# Side-chain swaps in a nanobody against a bacterial hydroxylase-domain protein

Our target was a bacterial aspartyl/asparaginyl/proline hydroxylase domain-containing protein, possibly just one domain of it.

Target sequence: MSFLSAFAEEQGGELSRAKLVSLPPGHRVYPHIDRGEYYALRNRYHLVLQAGAGSWLKTADETVHMQEGELWWFDNKSIHEAFNGTDTDRIHFIFDLKPGATND

Starting nanobody, numbered sequentially along the chain: EVQLVESGGGLVQPGGSLRLSCAASGRTSGILAMGWFRQAPGKGRELVASIISSSGSTYYPDSVEGRFTISRDNAKRMVYLQMNSLRAEDTAVYYCAAIRYLGGPDVTLYWGQGTQVTVSS

Structure prediction before any mutation:
Amino acid sequence: MSFLSAFAEEQGGELSRAKLVSLPPGHRVYPHIDRGEYYALRNRYHLVLQAGAGSWLKTADETVHMQEGELWWFDNKSIHEAFNGTDTDRIHFIFDLKPGATND
Amino acid sequence: EVQLVESGGGLVQPGGSLRLSCAASGRTSGILAMGWFRQAPGKGRELVASIISSSGSTYYPDSVEGRFTISRDNAKRMVYLQMNSLRAEDTAVYYCAAIRYLGGPDVTLYWGQGTQVTVSS
């Protein structure tokens, strides 16, 4: 069983989009909200593949460095931004899960 | 470990086509996704295609959508990139990449050696 299948089952959700993305040195993702029904219905996860120490994510209340090997979720329906202040590419694997009806 | 070996790069005229190949060997169980990146001189590595191992789902950025196609042959442990309608700005070293992840803290991003693609009239 693949990680994606096992994780989706564990979270009670269905895998939607998944992709590899890069943010080159000195580039940023400007402040924004992931808008629209697609994002409203799904939780977006980031598996951090490559990220130097000067790479950060800023959400409403905090700035964090997501470290290589970590699996993150954050509220992408609230304002967020990112910056790669390093001399290496930031590379994440991003995937979206659509939660099923909860029984809890 | 995972070893990736690219082939198929070369010199091509604008509007032409090339097919890149990536042979994967070693500990290939747990590969979550594979993809192609490219790097032009003085620039970072840009993703140009990815394919999810479990589903076969593909992704392309706008710069290559409709011109590049990633595909795989699991029996041969091969991933391919068909590049059509090539332009001068597609000139770069192209790298095959693979992500091995089973859960937990350990994830590994593997790179091939790269293969040069040059689009020149």

No affinity was measured here, and every structure and outcome you will meet is a prediction.

## Y101S

We began in the nanobody's CDR3, where Y101 rested against F3 and L47 of the target, and swapped it for serine. By the model, this mutant was far less likely to bind than the starting design, so the start remained our template, the best design so far. The mutant could not be placed reliably on the target. Serine keeps a hydroxyl but gives up the ring, which had probably been covering those two hydrophobic side chains.

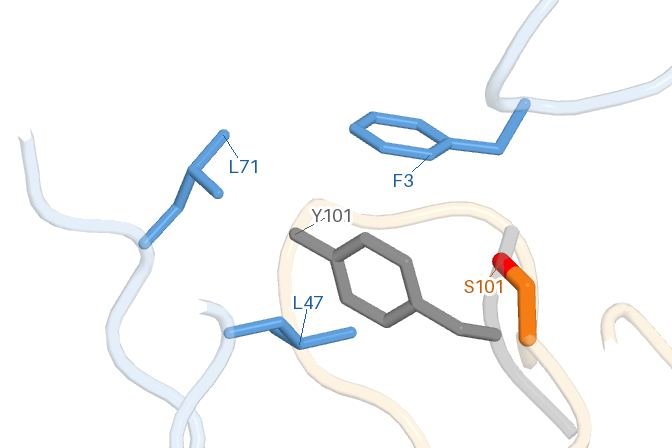
Y101S laid onto the template's pose near target F3, L47 and L71, with the old side chain in gray, the new one in orange and target residues in blue. Each close-up shows one of several predicted models, with close polar atoms joined by dashes; the text counts only contacts that most of the models share.

## G35S

Next came G35S, in CDR1, where the glycine only grazed target L20. The modelled chance of binding stayed about the same, and we kept the template. The serine found no lasting contact, and the nanobody sat in a different pose, so this tells us little about how serine would fit the original one.

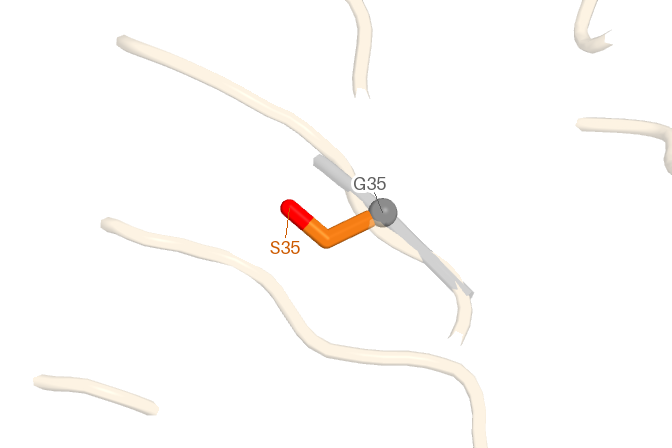
G35S, with the old binder laid onto the new pose and no target residue near enough to draw.

## Y101K

Back at Y101, whose ring lay on target F3 and L47, the swap was to lysine. The model made binding much less likely, and the template stood. No trustworthy pose emerged. Lysine is long, but it is flexible and ends in a charge, presumably a poor substitute for a flat ring on an oily surface.

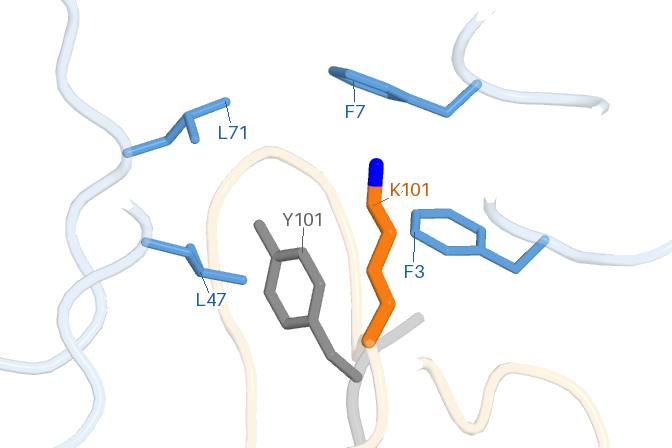
Y101K with target F3, F7, L47 and L71.

## L32P

In CDR1, L32 nestled among target F3, L4 and F93, and this mutant put proline there. It was far less likely to bind, by the model, and was dropped. Its position on the target was uncertain. Proline has less reach than leucine and restricts the backbone, so it may have both exposed the hydrophobic cluster and bent the loop.

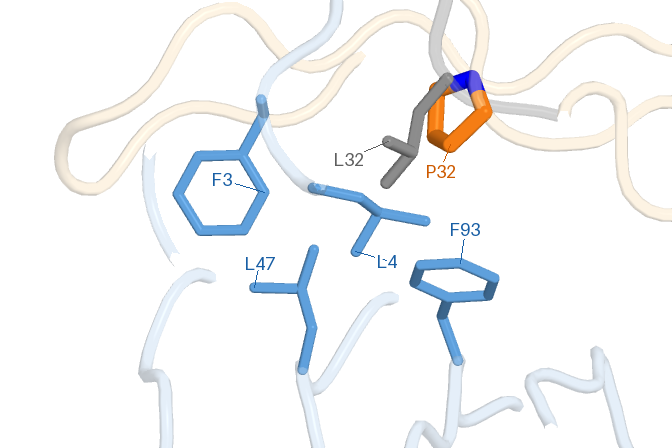
L32P with target F3, L4, L47 and F93.

## L109V

Now consider L109V, in CDR3, where the leucine leaned on target I91. Binding became less likely in the model, a clear but more moderate setback, and we kept the leucine. Valine held no steady contact with the target. It is still hydrophobic, but one carbon shorter, and apparently could not span the gap.

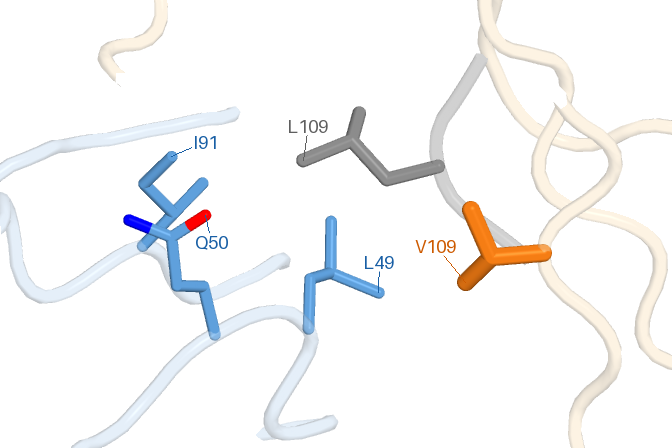
L109V with target L49, Q50 and I91.

## Y101D

Here aspartate replaced Y101, the partner of target F3 and L47. Once again the model found binding far less likely, and the template was unchanged. It could not settle on a placement. A short, negatively charged side chain is costly to pull out of water, and these nonpolar neighbors probably offered nothing in return.

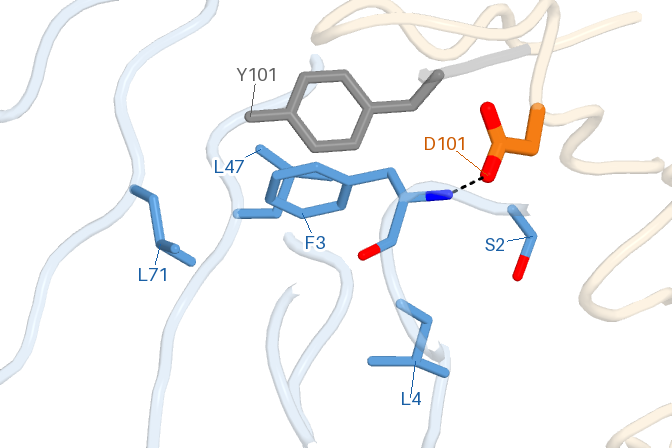
Y101D with target S2, F3, L4, L47 and L71.

## Y101L

What about a hydrophobic replacement for the tyrosine on target F3 and L47? Y101L proved much less likely to bind, by the model, and we set it aside. This mutant too lacked a dependable pose. Hydrophobicity alone was evidently insufficient, which suggests that the size or flat shape of the ring mattered.

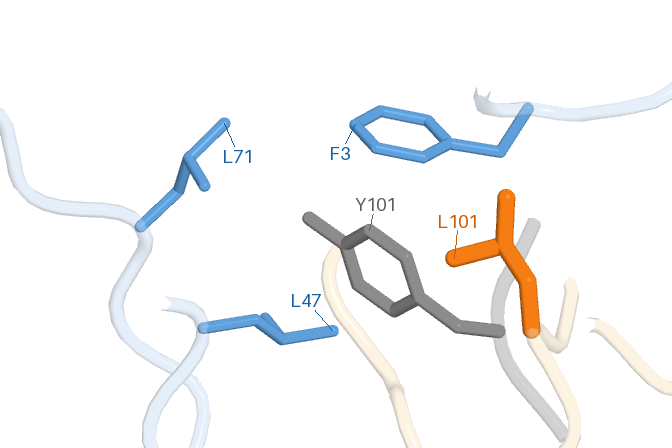
Y101L laid onto the template's pose, with target F3, L47 and L71.

## I99V

Nearby in CDR3, I99 touched target L20 and L49, and the swap to valine trimmed away one methyl group. By the model, this mutant was more likely to bind, and it became the template. V99 still reached both leucines, while the nanobody's L109 gained a contact with target L49. Perhaps the smaller side chain let the loop settle more closely against the target's strands.

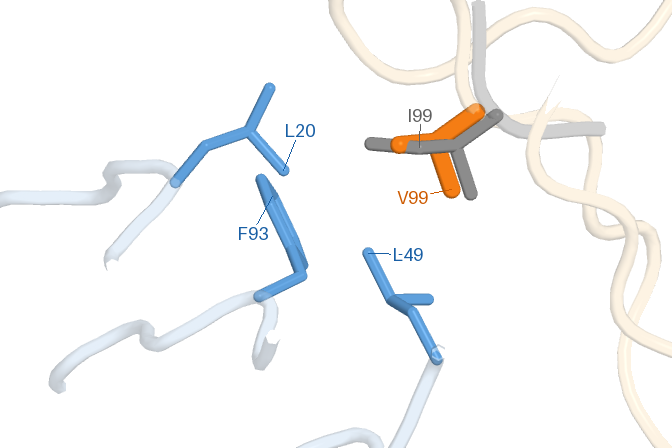
I99V with target L20, L49 and F93.

## L32K

On the I99V template, L32 lay against target F3 and F93, and we changed it to lysine. The modelled likelihood of binding fell steeply, so the swap was discarded. No convincing arrangement of the complex was found. The likely trouble was putting a charge beside two phenylalanines, in a spot that a compact hydrophobic group had filled.

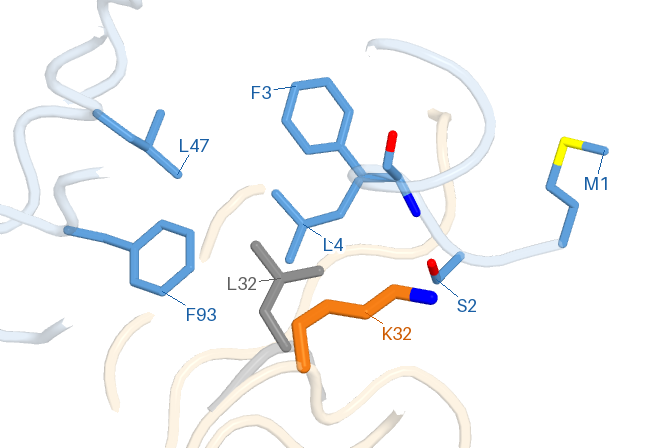
L32K laid onto the template's pose, with target M1, S2, F3, L4, L47 and F93.

## Y101L with V99

Y101L came up again, now alongside V99, with the tyrosine still contacting target F3 and L47. The mutant was far less likely to bind than the template, by the model, and was not kept. Its placement was again unreliable. Whatever the valine had contributed, it did not appear to make up for losing the ring.

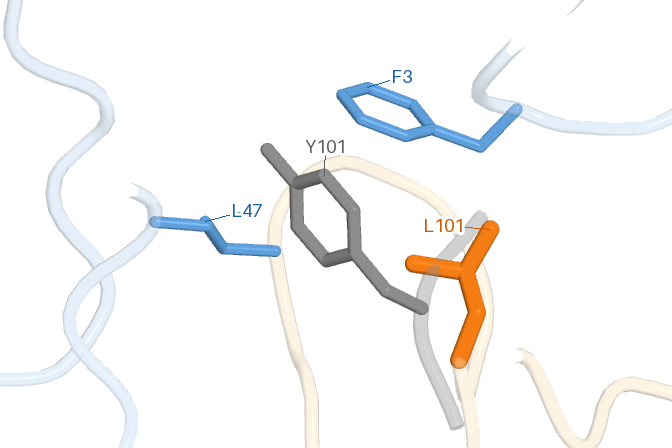
Y101L in the V99 background, with target F3 and L47.

## L32I

We then exchanged L32, on target F3 and F93, for its isomer isoleucine. The model judged this mutant more likely to bind, and the template now carried I99V and L32I. I32 kept F93 but no longer touched F3, while over in CDR2 the nanobody's S50 gained a hydrogen bond to the backbone of target L20. Isoleucine preserves the hydrophobic bulk that proline and lysine did not, and its earlier branch point may have nudged the nanobody into a better seat.

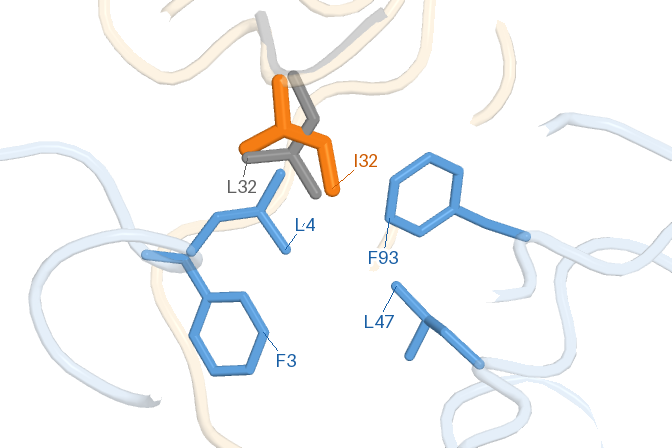
L32I with target F3, L4, L47 and F93.

## G103Y

G103, in CDR3, just brushed target F3, and this swap gave it a tyrosine ring. Binding was much less likely, by the model, and glycine stayed. The tyrosine made no persistent contact with the target. The contacts do not explain so large a loss, though the loop may need the backbone freedom that glycine allows.

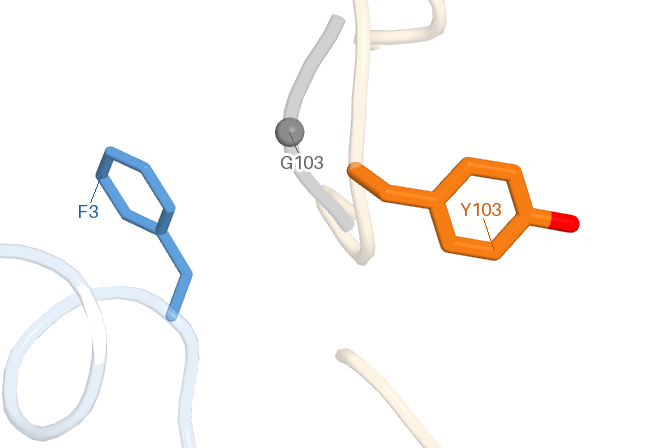
G103Y with target F3.

## Y59K

In CDR2, Y59 lay along target K19, and we swapped it for lysine. The model rated the result far less likely to bind, leaving the template in place. K59 still touched K19, as the nanobody's I52 now did too. But framework R45 lost its backbone hydrogen bonds to target S22 and D89, and S50 lost its bond to the L20 backbone. Two positive charges side by side may have repelled each other, loosening the interface well beyond the swap.

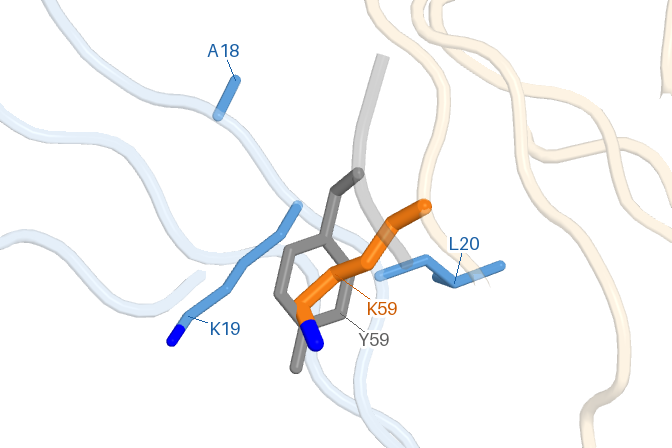
Y59K with target A18, K19 and L20.

## Y101T

This mutant placed threonine at Y101, which still sat on target F3 and L47. Its chance of binding dropped sharply in the model, and we kept the tyrosine. The complex had no well-defined pose. Threonine offers a hydroxyl and a methyl group, but like serine it is probably much too small to cover this patch.

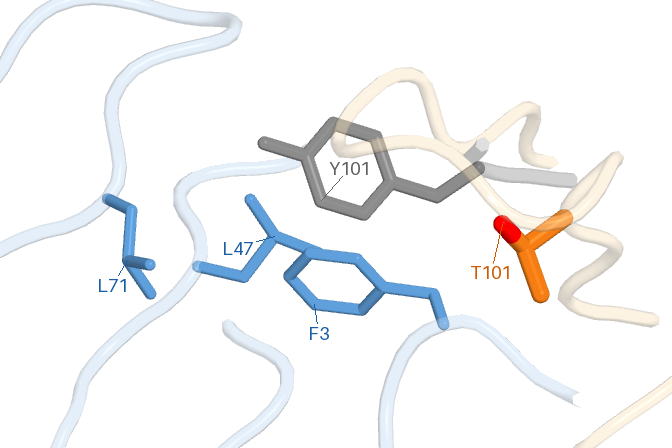
Y101T with target F3, L47 and L71.

## Y101L with I32 and V99

With both I32 and V99 present, leucine again replaced the ring that met target F3 and L47. By the model, it was far less likely to bind, and the template held. Once more the nanobody could not be positioned with any certainty. The same result in three backgrounds suggests a lasting dependence on this tyrosine.

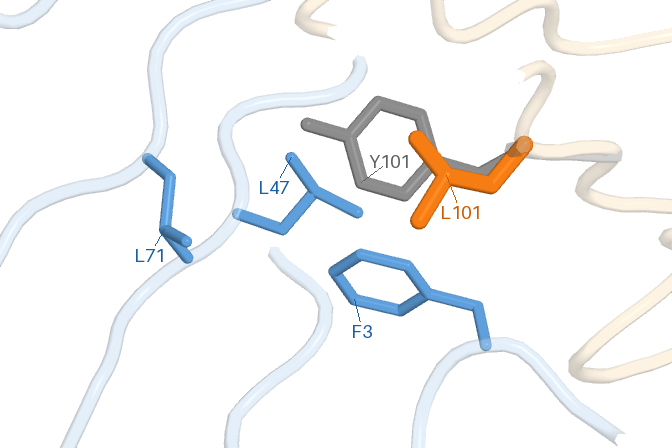
Y101L in the I32 and V99 background, with target F3, L47 and L71.

## S50N

Turning to CDR2, S50 touched target L20 and hydrogen-bonded to its backbone, and the swap was to asparagine. This mutant was more likely to bind, by the model, so S50N joined the template. N50 bonded to the backbone of both A18 and L20, and fitted against K19 and L20. An amide can donate and accept hydrogen bonds at once, which probably suited the exposed backbone of this strand.

The rest of the interface adjusted as well. The nanobody's I32 picked up target L4, while its F37 let go of target I91 and its V99 of target L20.

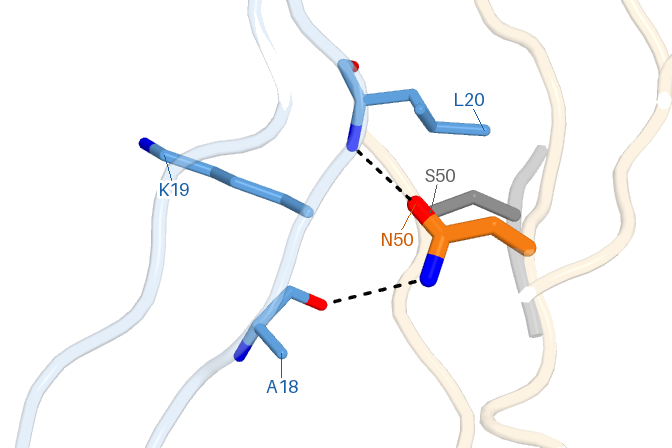
S50N with target A18, K19 and L20.

## S54T

S54, also in CDR2, made only glancing contact with target S2, L4 and S5, and here it became threonine. The model found binding about as likely as before, and we stayed with serine. T54 skimmed S2 and S5, and the nanobody's V107 gained a contact with target L49. At this loosely engaged edge, an extra methyl group seemed to matter little.

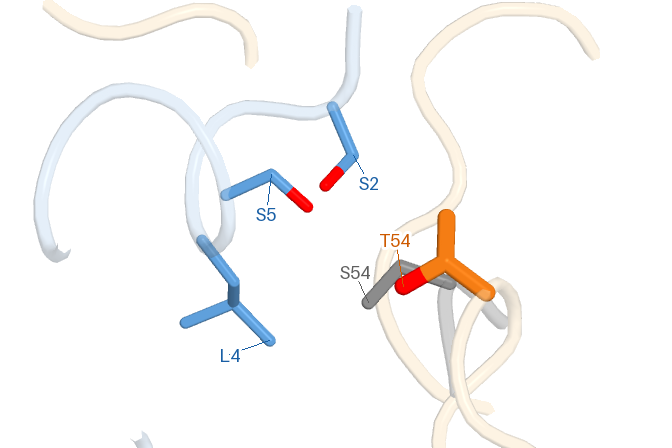
S54T with target S2, L4 and S5.

## I52V

The swap I52V shortened a CDR2 side chain that rested on target A18 and F93. The likelihood of binding hardly moved, by the model, and the template kept isoleucine. V52 was only in faint contact with target L4, L15 and A18, while the nanobody's V107 again gained target L49. Either that offset the looser fit, or the extra reach of isoleucine contributed little.

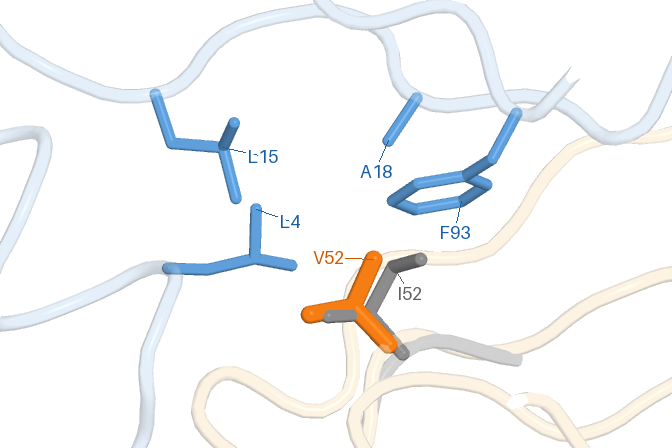
I52V with target L4, L15, A18 and F93.

## A33E

In CDR1, the small A33 sat against target F93, and this mutant replaced it with glutamate. The model made it far less likely to bind, and alanine remained. No credible pose was obtained. Glutamate brings both bulk and charge to a hydrophobic contact, and this one swap cannot tell us which did the harm.

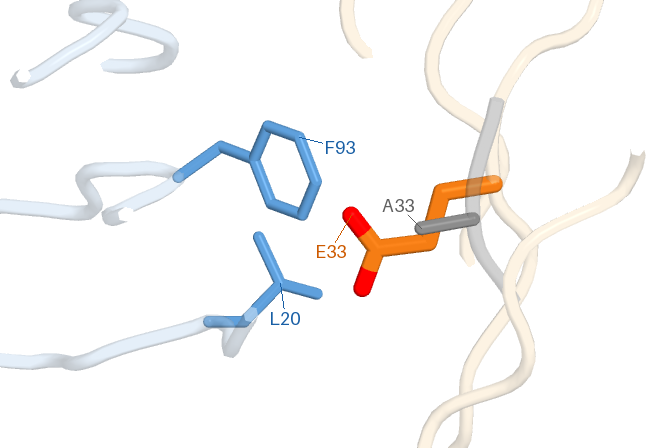
A33E with target L20 and F93.

## What the predictions favor for this target

The best design overall carried L32I, S50N and I99V. By the model, it was far more likely to bind than the start, and its interface was predicted with confidence.

Final nanobody: EVQLVESGGGLVQPGGSLRLSCAASGRTSGIIAMGWFRQAPGKGRELVANIISSSGSTYYPDSVEGRFTISRDNAKRMVYLQMNSLRAEDTAVYYCAAVRYLGGPDVTLYWGQGTQVTVSS

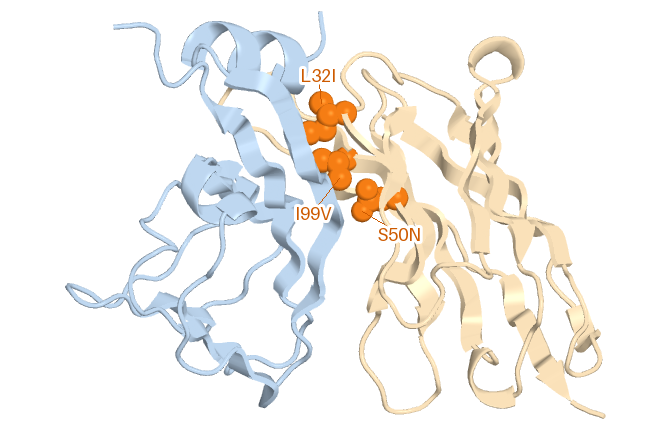
The whole final complex, with the target in pale blue, the nanobody in pale orange and the side chains that differ from the start as orange spheres.

So what should you take away? The predictions favor a closely fitted, mostly hydrophobic surface. Keep tyrosine at nanobody position 101, over target F3 and L47; nothing we tried could replace it, although other aromatics went untested. Around target F93, they favor isoleucine at 32, a small alanine at 33, and either isoleucine or valine at 52. At target L49, valine suited position 99, whereas 109 seemed to need the length of leucine, which also reached I91.

Along the target strand from A18 to L20, the predictions favor asparagine at 50 to hydrogen-bond with the backbone, and tyrosine at 59 beside K19. The nanobody's framework took part too, though we never varied it: F37 and L47 met target L20, W111 met I91, and R45 made backbone hydrogen bonds with S22 and D89.

Finally, the predictions argue against charges on the hydrophobic patch, lysine facing target K19, proline at nanobody position 32 and a bulky ring in place of G103. Every modelled gain came from a modest change of shape or hydrogen bonding at a position already touching the target.